# Stepwise swaps in a nanobody against a barstar domain protein

An isoleucine on a beta strand offers a hydrophobic foothold among the polar and charged residues of the site considered here. The target was a bacterial protein containing a barstar (barnase inhibitor) domain, and the binder was a nanobody. Nothing was measured at the bench: every structure and every outcome below was a computational prediction.

Target sequence: MKKSQVFNYYENSTGLPQGGDTTFVGVLPCGISDLDGLFDALSSTLSLPEYFGANWNALSDCLRDFHWLKEVIIVLVHEEVPRLPGDDLWEYLDILCECIKDWGGSEEHQFRVMFPEHGRQQISDILD

Starting nanobody: EVQLVESGGGLVQAGGSLRLSCVASGIDLSDHDLAWYRQPPGNERDWVATILGEVLFYADSVKGRFTVSRDNAKNTLYLQMNSLEPEDTATYYCWDANNKIWGQGTLVTVSS

Structure prediction before any mutation:
């Protein structure tokens, strides 16, 4: 299966989940254009712990941990594909794919990532 | 008493289809986050699919072949399994995330 297929794609907001007792939903806004902006937005959106070091390894560790969230299902929704330089975007998307897969089969958490449908081809071109 | 009961498992040839049901009693599934898991013989339990509100999530290995749905009037979660492969052989469990309870499982055997 292609890496880009691990993500879910949505046409409009009616297909987006809402947070509740078992589900945490974080929404990553439009307008992210560099790595500092990405890490700041992720930290706020996912309530990353204060020890988050704002680098790829730290992000990967946090997304494989989630101990600070009580919800079973954790959904990261992107309002757009972040407008990062090519190598940075690839690294971000690759980390998301690996973390989603690492949670497979866990009873503690599940991790889901959503992008707008109009971003599907861009993501596929980068990851596949 | 609160129970989840899976049914619909059995022996099927590769390429075939089965529909699994998970019927709840003692609880109402209408607003719950529900999932299917499977445990292949001799292996750990793997996540298969989740229904969260109106949003459906699938494991890579089943995407395009399996469909999860619910019927609130019947208090039932379904898993439609198409294009079955021998690697799909497992005991299938439903899971209610809200109550953190498992069903007892239904065995699916896919023969080549």
């Amino acid at each position: 299966m292609k890496k880009s297929q691990v993500f879910n794609y949505y046409e409009n907001s009616t297909g987006l989940p809402q947070g509740g007792d078992t589900t945490f939903v974080g929404v990553l806004p439009c307008g992210i254009s560099d790595l500092d902006g990405l890490f700041d937005a992720l930290s706020s959106t996912l309530s990353l712990p204060e020890y988050f070091g704002a680098n790829w390894n730290a992000l990967s560790d946090c997304l494989r941990d989630f101990h600070w969230l009580k919800e079973v299902i954790i959904v990261l929704v992107h309002e757009e594909v972040p407008r990062l330089p090519g190598d940075d975007l690839w690294e971000y998307l690759d980390i998301l794919c690996e973390c989603i897969k690492d949670w497979g089969g866990s009873e503690e958490h599940q991790f889901r990532v959503m992008f707008p449908e109009h971003g599907r081809q861009q993501i596929s071109d980068i990851l596949d | 008493e609160v129970q989840l009961v899976e049914s619909g498992g059995g022996l099927v040839q590769a390429g075939g289809s089965l529909r699994l049901s998970c019927v709840a009693s003692g609880i109402d599934l209408s607003d719950h986050d529900l999932a299917w898991y499977r445990q292949p013989p001799g292996n750990e339990r793997d996540w298969v699919a989740t229904i969260l509100g109106e949003v459906l999530f699938y494991a890579d290995s089943v995407k395009g072949r399996f469909t999860v749905s619910r019927d609130n009037a019947k208090n039932t979660l379904y898993l439609q399994m198409n294009s079955l492969e021998p690697e799909d052989t497992a005991t299938y469990y439903c899971w209610d995330a809200n109550n953190k309870i498992w069903g007892q499982g239904t065995l699916v055997t896919v023969s080549s």

Residues are numbered sequentially along each chain, not by an antibody scheme. Each step made one or more swaps in the best nanobody so far, called the incumbent, and was judged against it.

1. Swapping aspartate 33 to glutamate in CDR1 gave a design predicted to bind more weakly. The swap kept the charge and lengthened the side chain by one carbon. Neither this variant nor the starting nanobody could be placed reliably on the target, so no contact explained the difference.

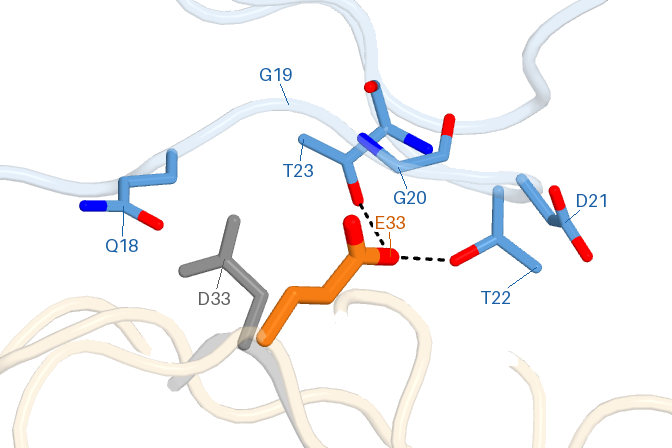
Aspartate 33 to glutamate near target Gln18 through Thr23, with the old binder laid onto the new pose, the old side chain gray, the new one orange and target residues blue. The close-ups each come from a single predicted structure, whose polar contacts are dashed; the text counts only contacts that most of the models share.

2. Aspartate 33 to asparagine also weakened predicted binding. Asparagine has nearly the shape of aspartate but no charge. The docking remained uncertain, and Asp33 stayed.

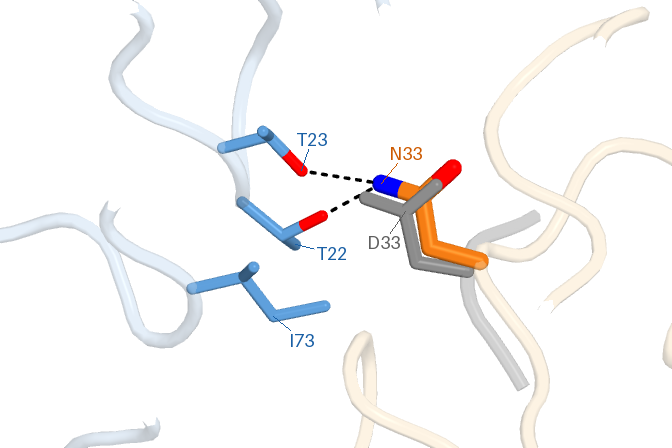
Aspartate 33 to asparagine, with target Thr22, Thr23 and Ile73.

3. With lysine 100 to tyrosine in CDR3, the nanobody was predicted to bind more weakly. A flexible, positive side chain became an aromatic one, but neither had a dependable partner on the target.

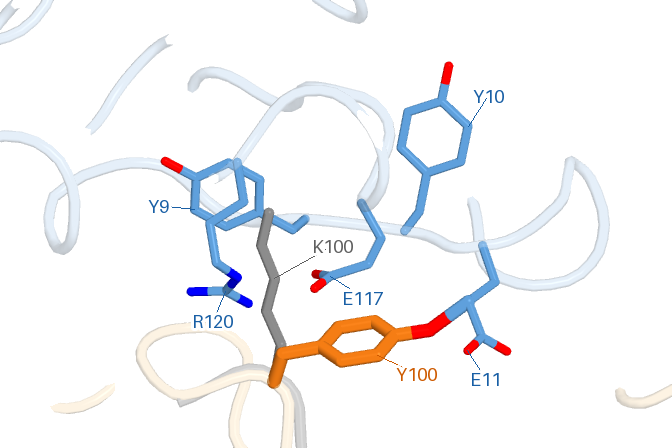
Lysine 100 to tyrosine near target Tyr9, Tyr10, Glu11, Glu117 and Arg120, with the old binder laid onto the new pose.

4. Leucine 56 to asparagine in CDR2 came together with alanine 97 to serine in CDR3, and the result was predicted to bind more weakly. Both swaps added polarity. No settled complex emerged, and this step could not divide the loss between them.

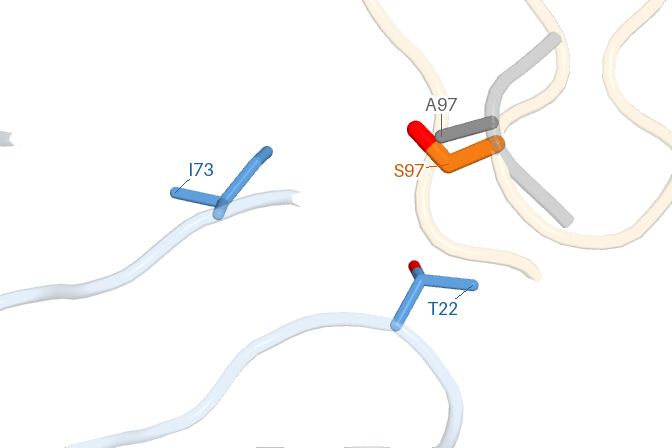
Alanine 97 to serine, with target Thr22 and Ile73.

5. Alanine 97 to serine, now alone, again gave weaker predicted binding. Adding a hydroxyl at this CDR3 position was therefore unfavorable by itself, although the placement was too doubtful to show why. The starting design remained the incumbent.

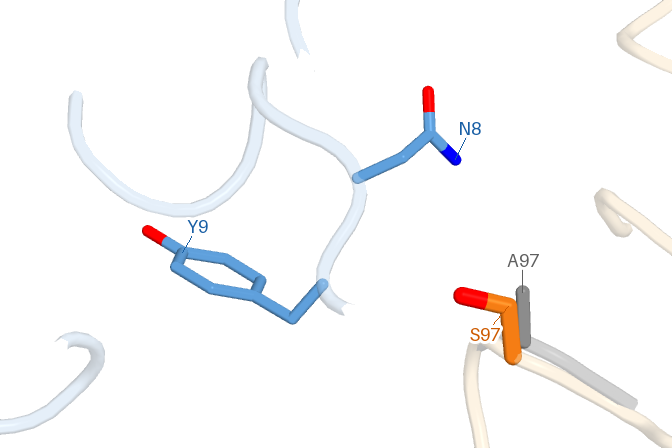
Alanine 97 to serine near target Asn8 and Tyr9, with the old binder laid onto the new pose.

6. Leucine 52 to tryptophan in CDR2 produced a variant predicted to bind more weakly. The large ring offered more hydrophobic surface, yet the nanobody still found no definite position on the target.

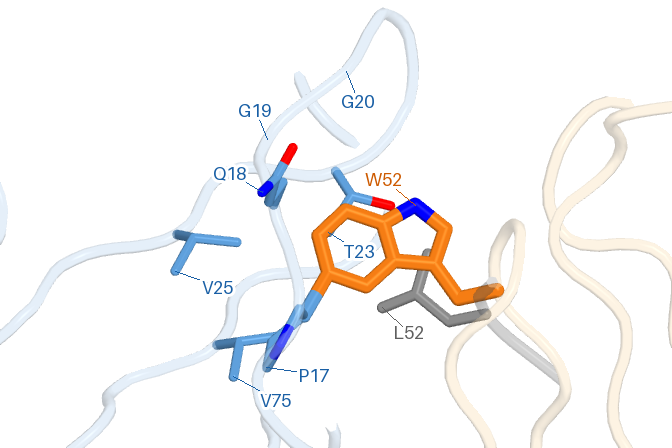
Leucine 52 to tryptophan, with target Pro17 through Gly20, Thr23, Val25 and Val75.

7. After alanine 97 to valine, the nanobody was predicted to bind far more tightly. A well-defined complex appeared, with Val97 resting against target Thr22, Val72 and Ile73. Valine's two extra methyl groups probably filled out this largely nonpolar patch, which alanine was too small to cover and serine both small and polar for. This design became the incumbent.

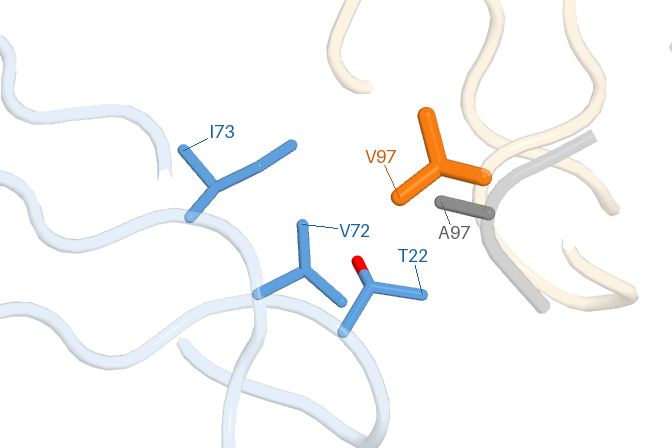
Alanine 97 to valine, with target Thr22, Val72 and Ile73.

8. Phenylalanine 57 to tryptophan in CDR2 made predicted binding far weaker. Phe57 had lain across target Asn8, Val75, Arg112 and Met114, all on strands. Tryptophan kept those neighbors and reached Pro17, but the whole nanobody moved. New contacts formed, including a salt bridge from binder Asp60 to target Arg120, while binder Thr50 lost its hydrogen bond to target Gln110 and binder Leu52 left target Ile73. The larger ring apparently fitted only at the expense of the surrounding interface.

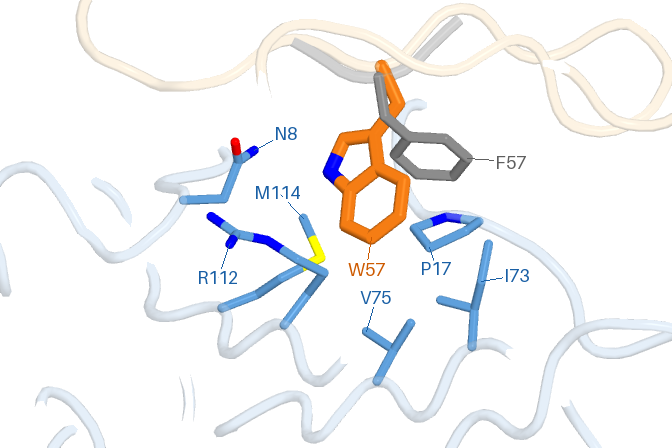
Phenylalanine 57 to tryptophan among target Asn8, Pro17, Val75, Arg112 and Met114, with the old binder laid onto the new pose.

9. Aspartate 33 to histidine, combined with phenylalanine 57 to asparagine, gave a design predicted to bind far more weakly. In the incumbent, Asp33 hydrogen-bonded to target Thr22 and Phe57 covered the strand surface. The variant could no longer be docked with confidence. Losing the carboxylate, the aromatic ring or both could have been responsible.

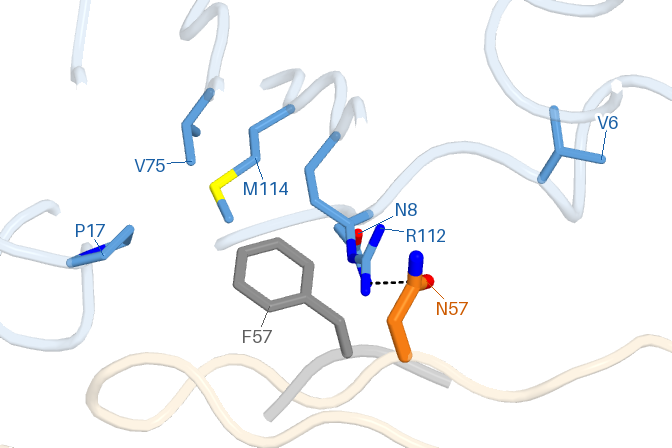
Phenylalanine 57 to asparagine, with target Asn8, Val75, Arg112 and Met114.

10. With leucine 52 to tyrosine, the design was predicted to bind far more weakly. Leu52 had touched target Ile73, whereas tyrosine left the complex without a reliable arrangement. Together with the tryptophan of step 6, this suggested little room for a bulky aromatic ring here.

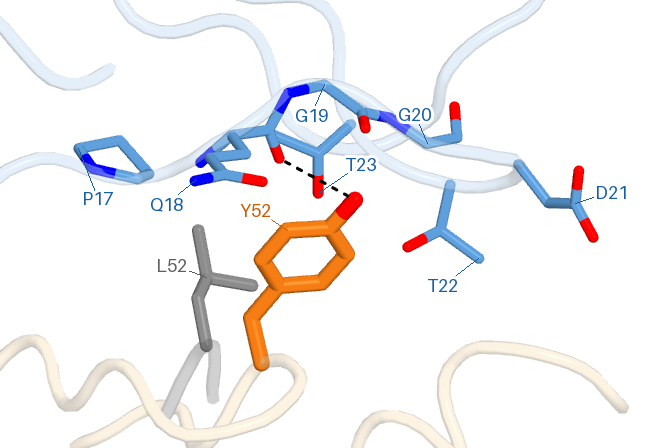
Leucine 52 to tyrosine, with target Pro17 through Thr23.

11. Leucine 56 to isoleucine and lysine 100 to arginine were made together, and the nanobody was predicted to bind more tightly. Position 56 kept its backbone hydrogen bond to target Asn8, a bond that needs no particular side chain. Lys100 had only grazed target Val72, but Arg100 hydrogen-bonded to the backbone of target Glu107. In the binder's framework, Arg45 gained a salt bridge to that same glutamate, while Asp60 lost contact with target Gln5. The new bonds pointed toward arginine, with its long reach and multiple hydrogen bond donors, but neither swap was tested alone. Both were carried forward.

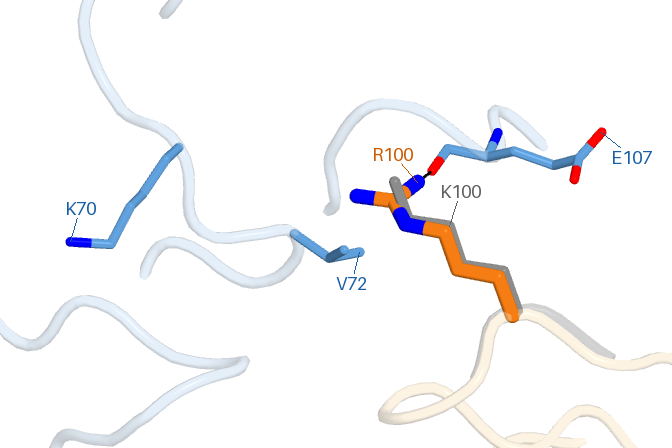
Lysine 100 to arginine, with target Lys70, Val72 and Glu107.

12. Leucine 52 to threonine, paired with valine 97 to tyrosine, left predicted binding about the same. Position 52 exchanged nonpolar contact with target Pro17 and Ile73 for a hydrogen bond to Thr23. Tyr97 kept valine's neighbors and added a hydrogen bond to target Gln110. Binder Asp33 and Tyr37 also gained hydrogen bonds, but binder Arg45 lost its links to target Gly105 and Glu107. Gains and losses may have cancelled, and the incumbent kept Leu52 and Val97.

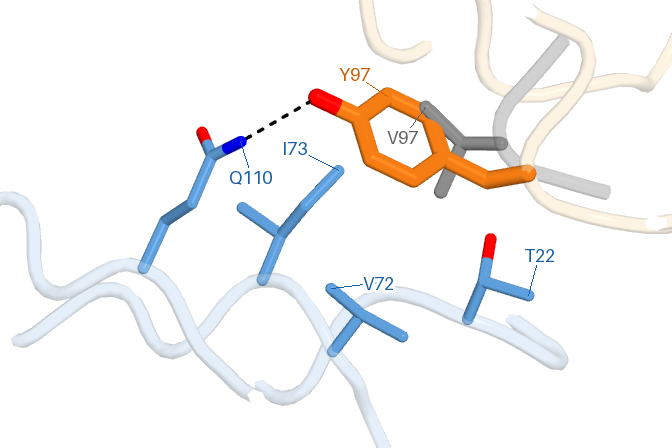
Valine 97 to tyrosine, with target Thr22, Val72, Ile73 and Gln110.

13. Glycine 53 to proline in CDR2 yielded a design predicted to bind more tightly. Neither residue made lasting contact with the target, so the effect was probably indirect, with proline restricting a loop that glycine had left flexible. Binder Asp33 gained a hydrogen bond to target Thr23 and contact with Ile73, and binder Glu54 reached target Leu16. In exchange, binder Leu52, Val55 and Lys63 gave up packing against target Ile73, Leu16 and Gln5, respectively. Pro53 joined the incumbent.

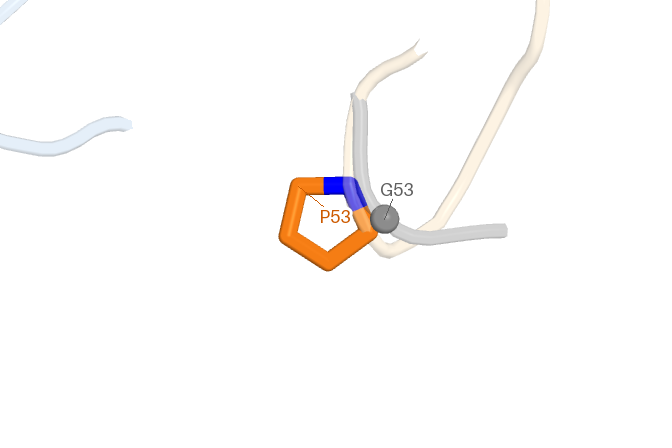
Glycine 53 to proline, with no target residue close enough to be drawn.

14. Leucine 52 to isoleucine made no appreciable difference to predicted binding. Both isomers leaned on target Pro17, and the only addition was packing between binder Thr50 and target Gln110. The position seemed to tolerate different branching at the same size. Leu52 was retained.

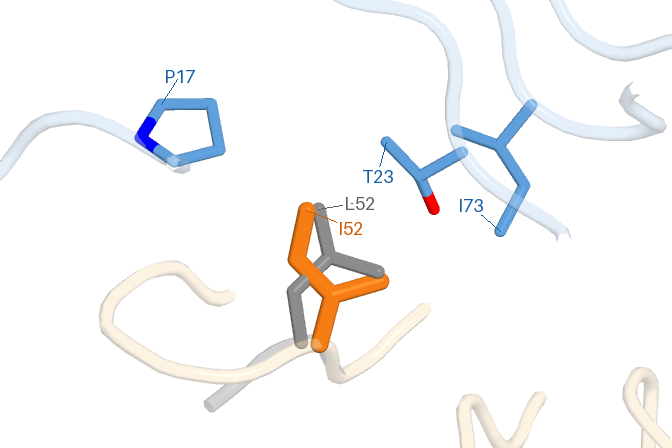
Leucine 52 to isoleucine, with target Pro17, Thr23 and Ile73.

15. On swapping threonine 50 to leucine in CDR2, the nanobody was predicted to bind far more weakly. Thr50 had hydrogen-bonded to target Gln110; leucine, which has no hydroxyl, touched target Ile73 instead. The backbone bond from binder Ile56 to target Asn8 also disappeared, as did contact between binder Asp60 and target Val6. A new hydrophobic contact apparently could not repay the lost hydrogen bonds.

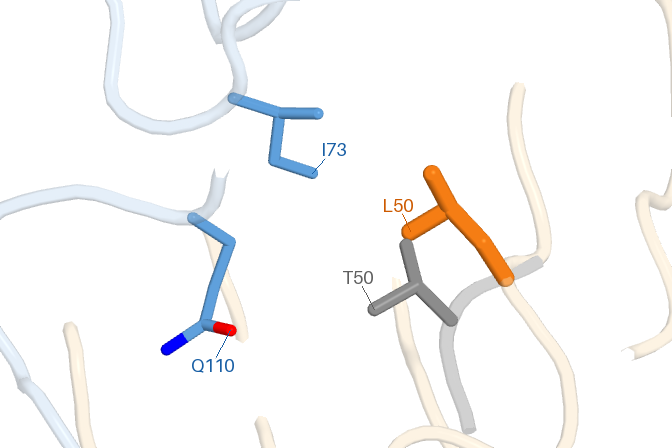
Threonine 50 to leucine, with target Ile73 and Gln110.

16. Valine 97 to alanine restored the starting residue, and predicted binding became far weaker. Alanine still touched target Val72 and Ile73 but fell short of Thr22, and binder Trp95 lost contact with target Glu107. This agreed with step 7: even with the later swaps in place, the patch seemed to need more than a methyl group.

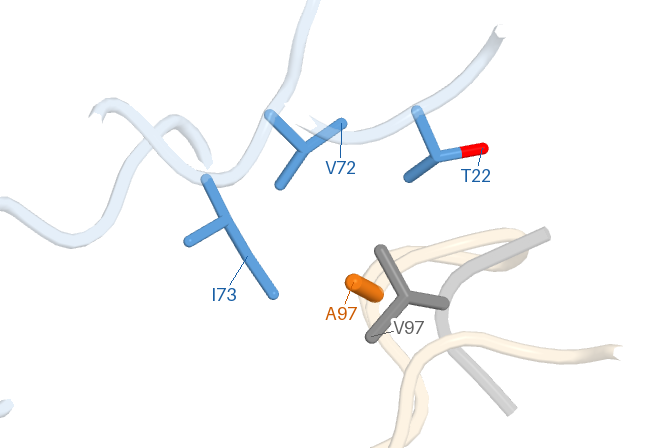
Valine 97 to alanine, with target Thr22, Val72 and Ile73.

17. The variant carrying phenylalanine 57 to histidine was predicted to bind far more weakly. The smaller, more polar ring left the strand surface for target Leu16 and Pro17, and the nanobody shifted. Binder Asp33 lost its hold on target Thr23 and Ile73. As in step 8, a salt bridge from binder Asp60 to target Arg120 appeared without rescuing the design. Being aromatic was evidently not enough at position 57, where size and hydrophobicity both seemed to matter.

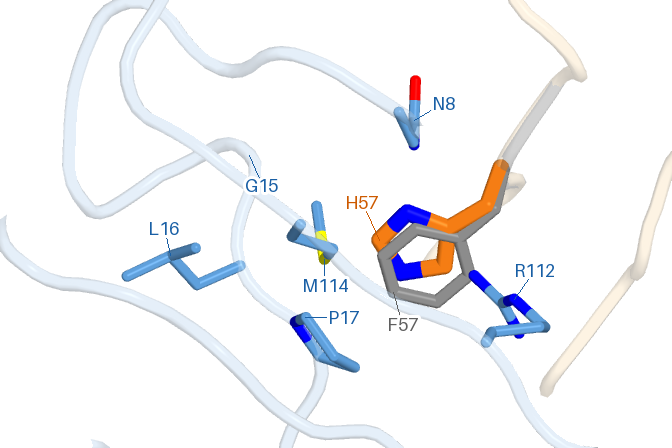
Phenylalanine 57 to histidine among target Asn8, Leu16, Pro17, Arg112 and Met114, with the old binder laid onto the new pose.

18. Aspartate 33 to glutamate, together with arginine 100 to glycine, gave a design predicted to bind far more weakly. Asp33 had hydrogen-bonded to target Thr22 and Thr23, and Arg100 to the backbone of target Glu107. With both replaced, no trustworthy docking remained. Glutamate had also been unfavorable in step 1, but the share of each swap here could not be separated.

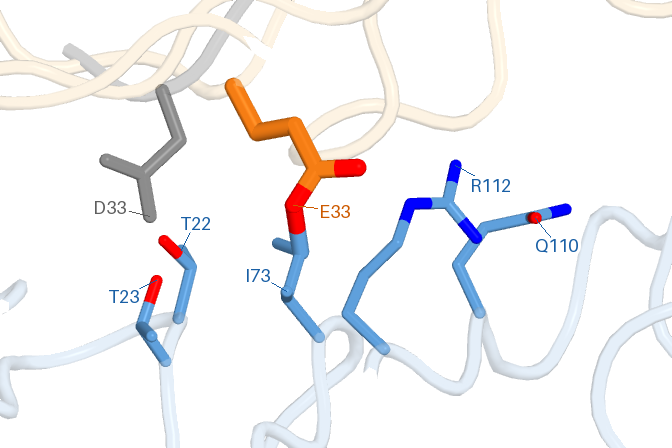
Aspartate 33 to glutamate, with target Thr22, Thr23, Ile73, Gln110 and Arg112.

The best design overall was the incumbent from step 13. It carried glycine 53 to proline, leucine 56 to isoleucine, alanine 97 to valine and lysine 100 to arginine. It was predicted to bind far more tightly than the starting nanobody, through a confidently modelled interface.

Final nanobody: EVQLVESGGGLVQAGGSLRLSCVASGIDLSDHDLAWYRQPPGNERDWVATILPEVIFYADSVKGRFTVSRDNAKNTLYLQMNSLEPEDTATYYCWDVNNRIWGQGTLVTVSS

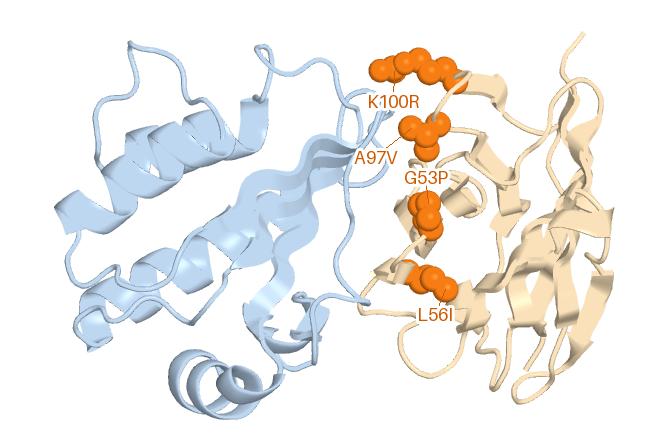
The whole final complex, with the target pale blue, the binder pale orange and the side chains that differ from the start as orange spheres.

Against this target, the predictions favored two hydrophobic anchors on the binder. One was phenylalanine at 57, lying over target Asn8, Val75, Arg112 and Met114. The other was valine at 97, covering target Thr22, Val72 and Ile73; tyrosine also served there when paired with Thr52. Beside target Pro17, binder position 52 suited a medium aliphatic side chain, either leucine or isoleucine, and proline was preferred to glycine at 53, probably for loop shape.

Around the anchors, the predictions favored short polar side chains: Asp33 for target Thr22 and Thr23, and Thr50 for target Gln110. Arg100 and Ile56 were favored as a pair, the first bonding to the backbone of target Glu107 and the second using its own backbone to hold target Asn8. Binder framework residues Tyr37, Arg45 and Trp102 also engaged the target loop from Gly105 to Glu107, although no swap tested them.

The predictions argued against alanine or serine at 97, tryptophan or histidine at 57, large aromatic rings at 52, leucine at 50, and lengthening or neutralizing Asp33. They also warned against judging a swap by its new contacts alone, since several variants gained contacts while disturbing existing hydrogen bonds and were predicted to bind far more weakly.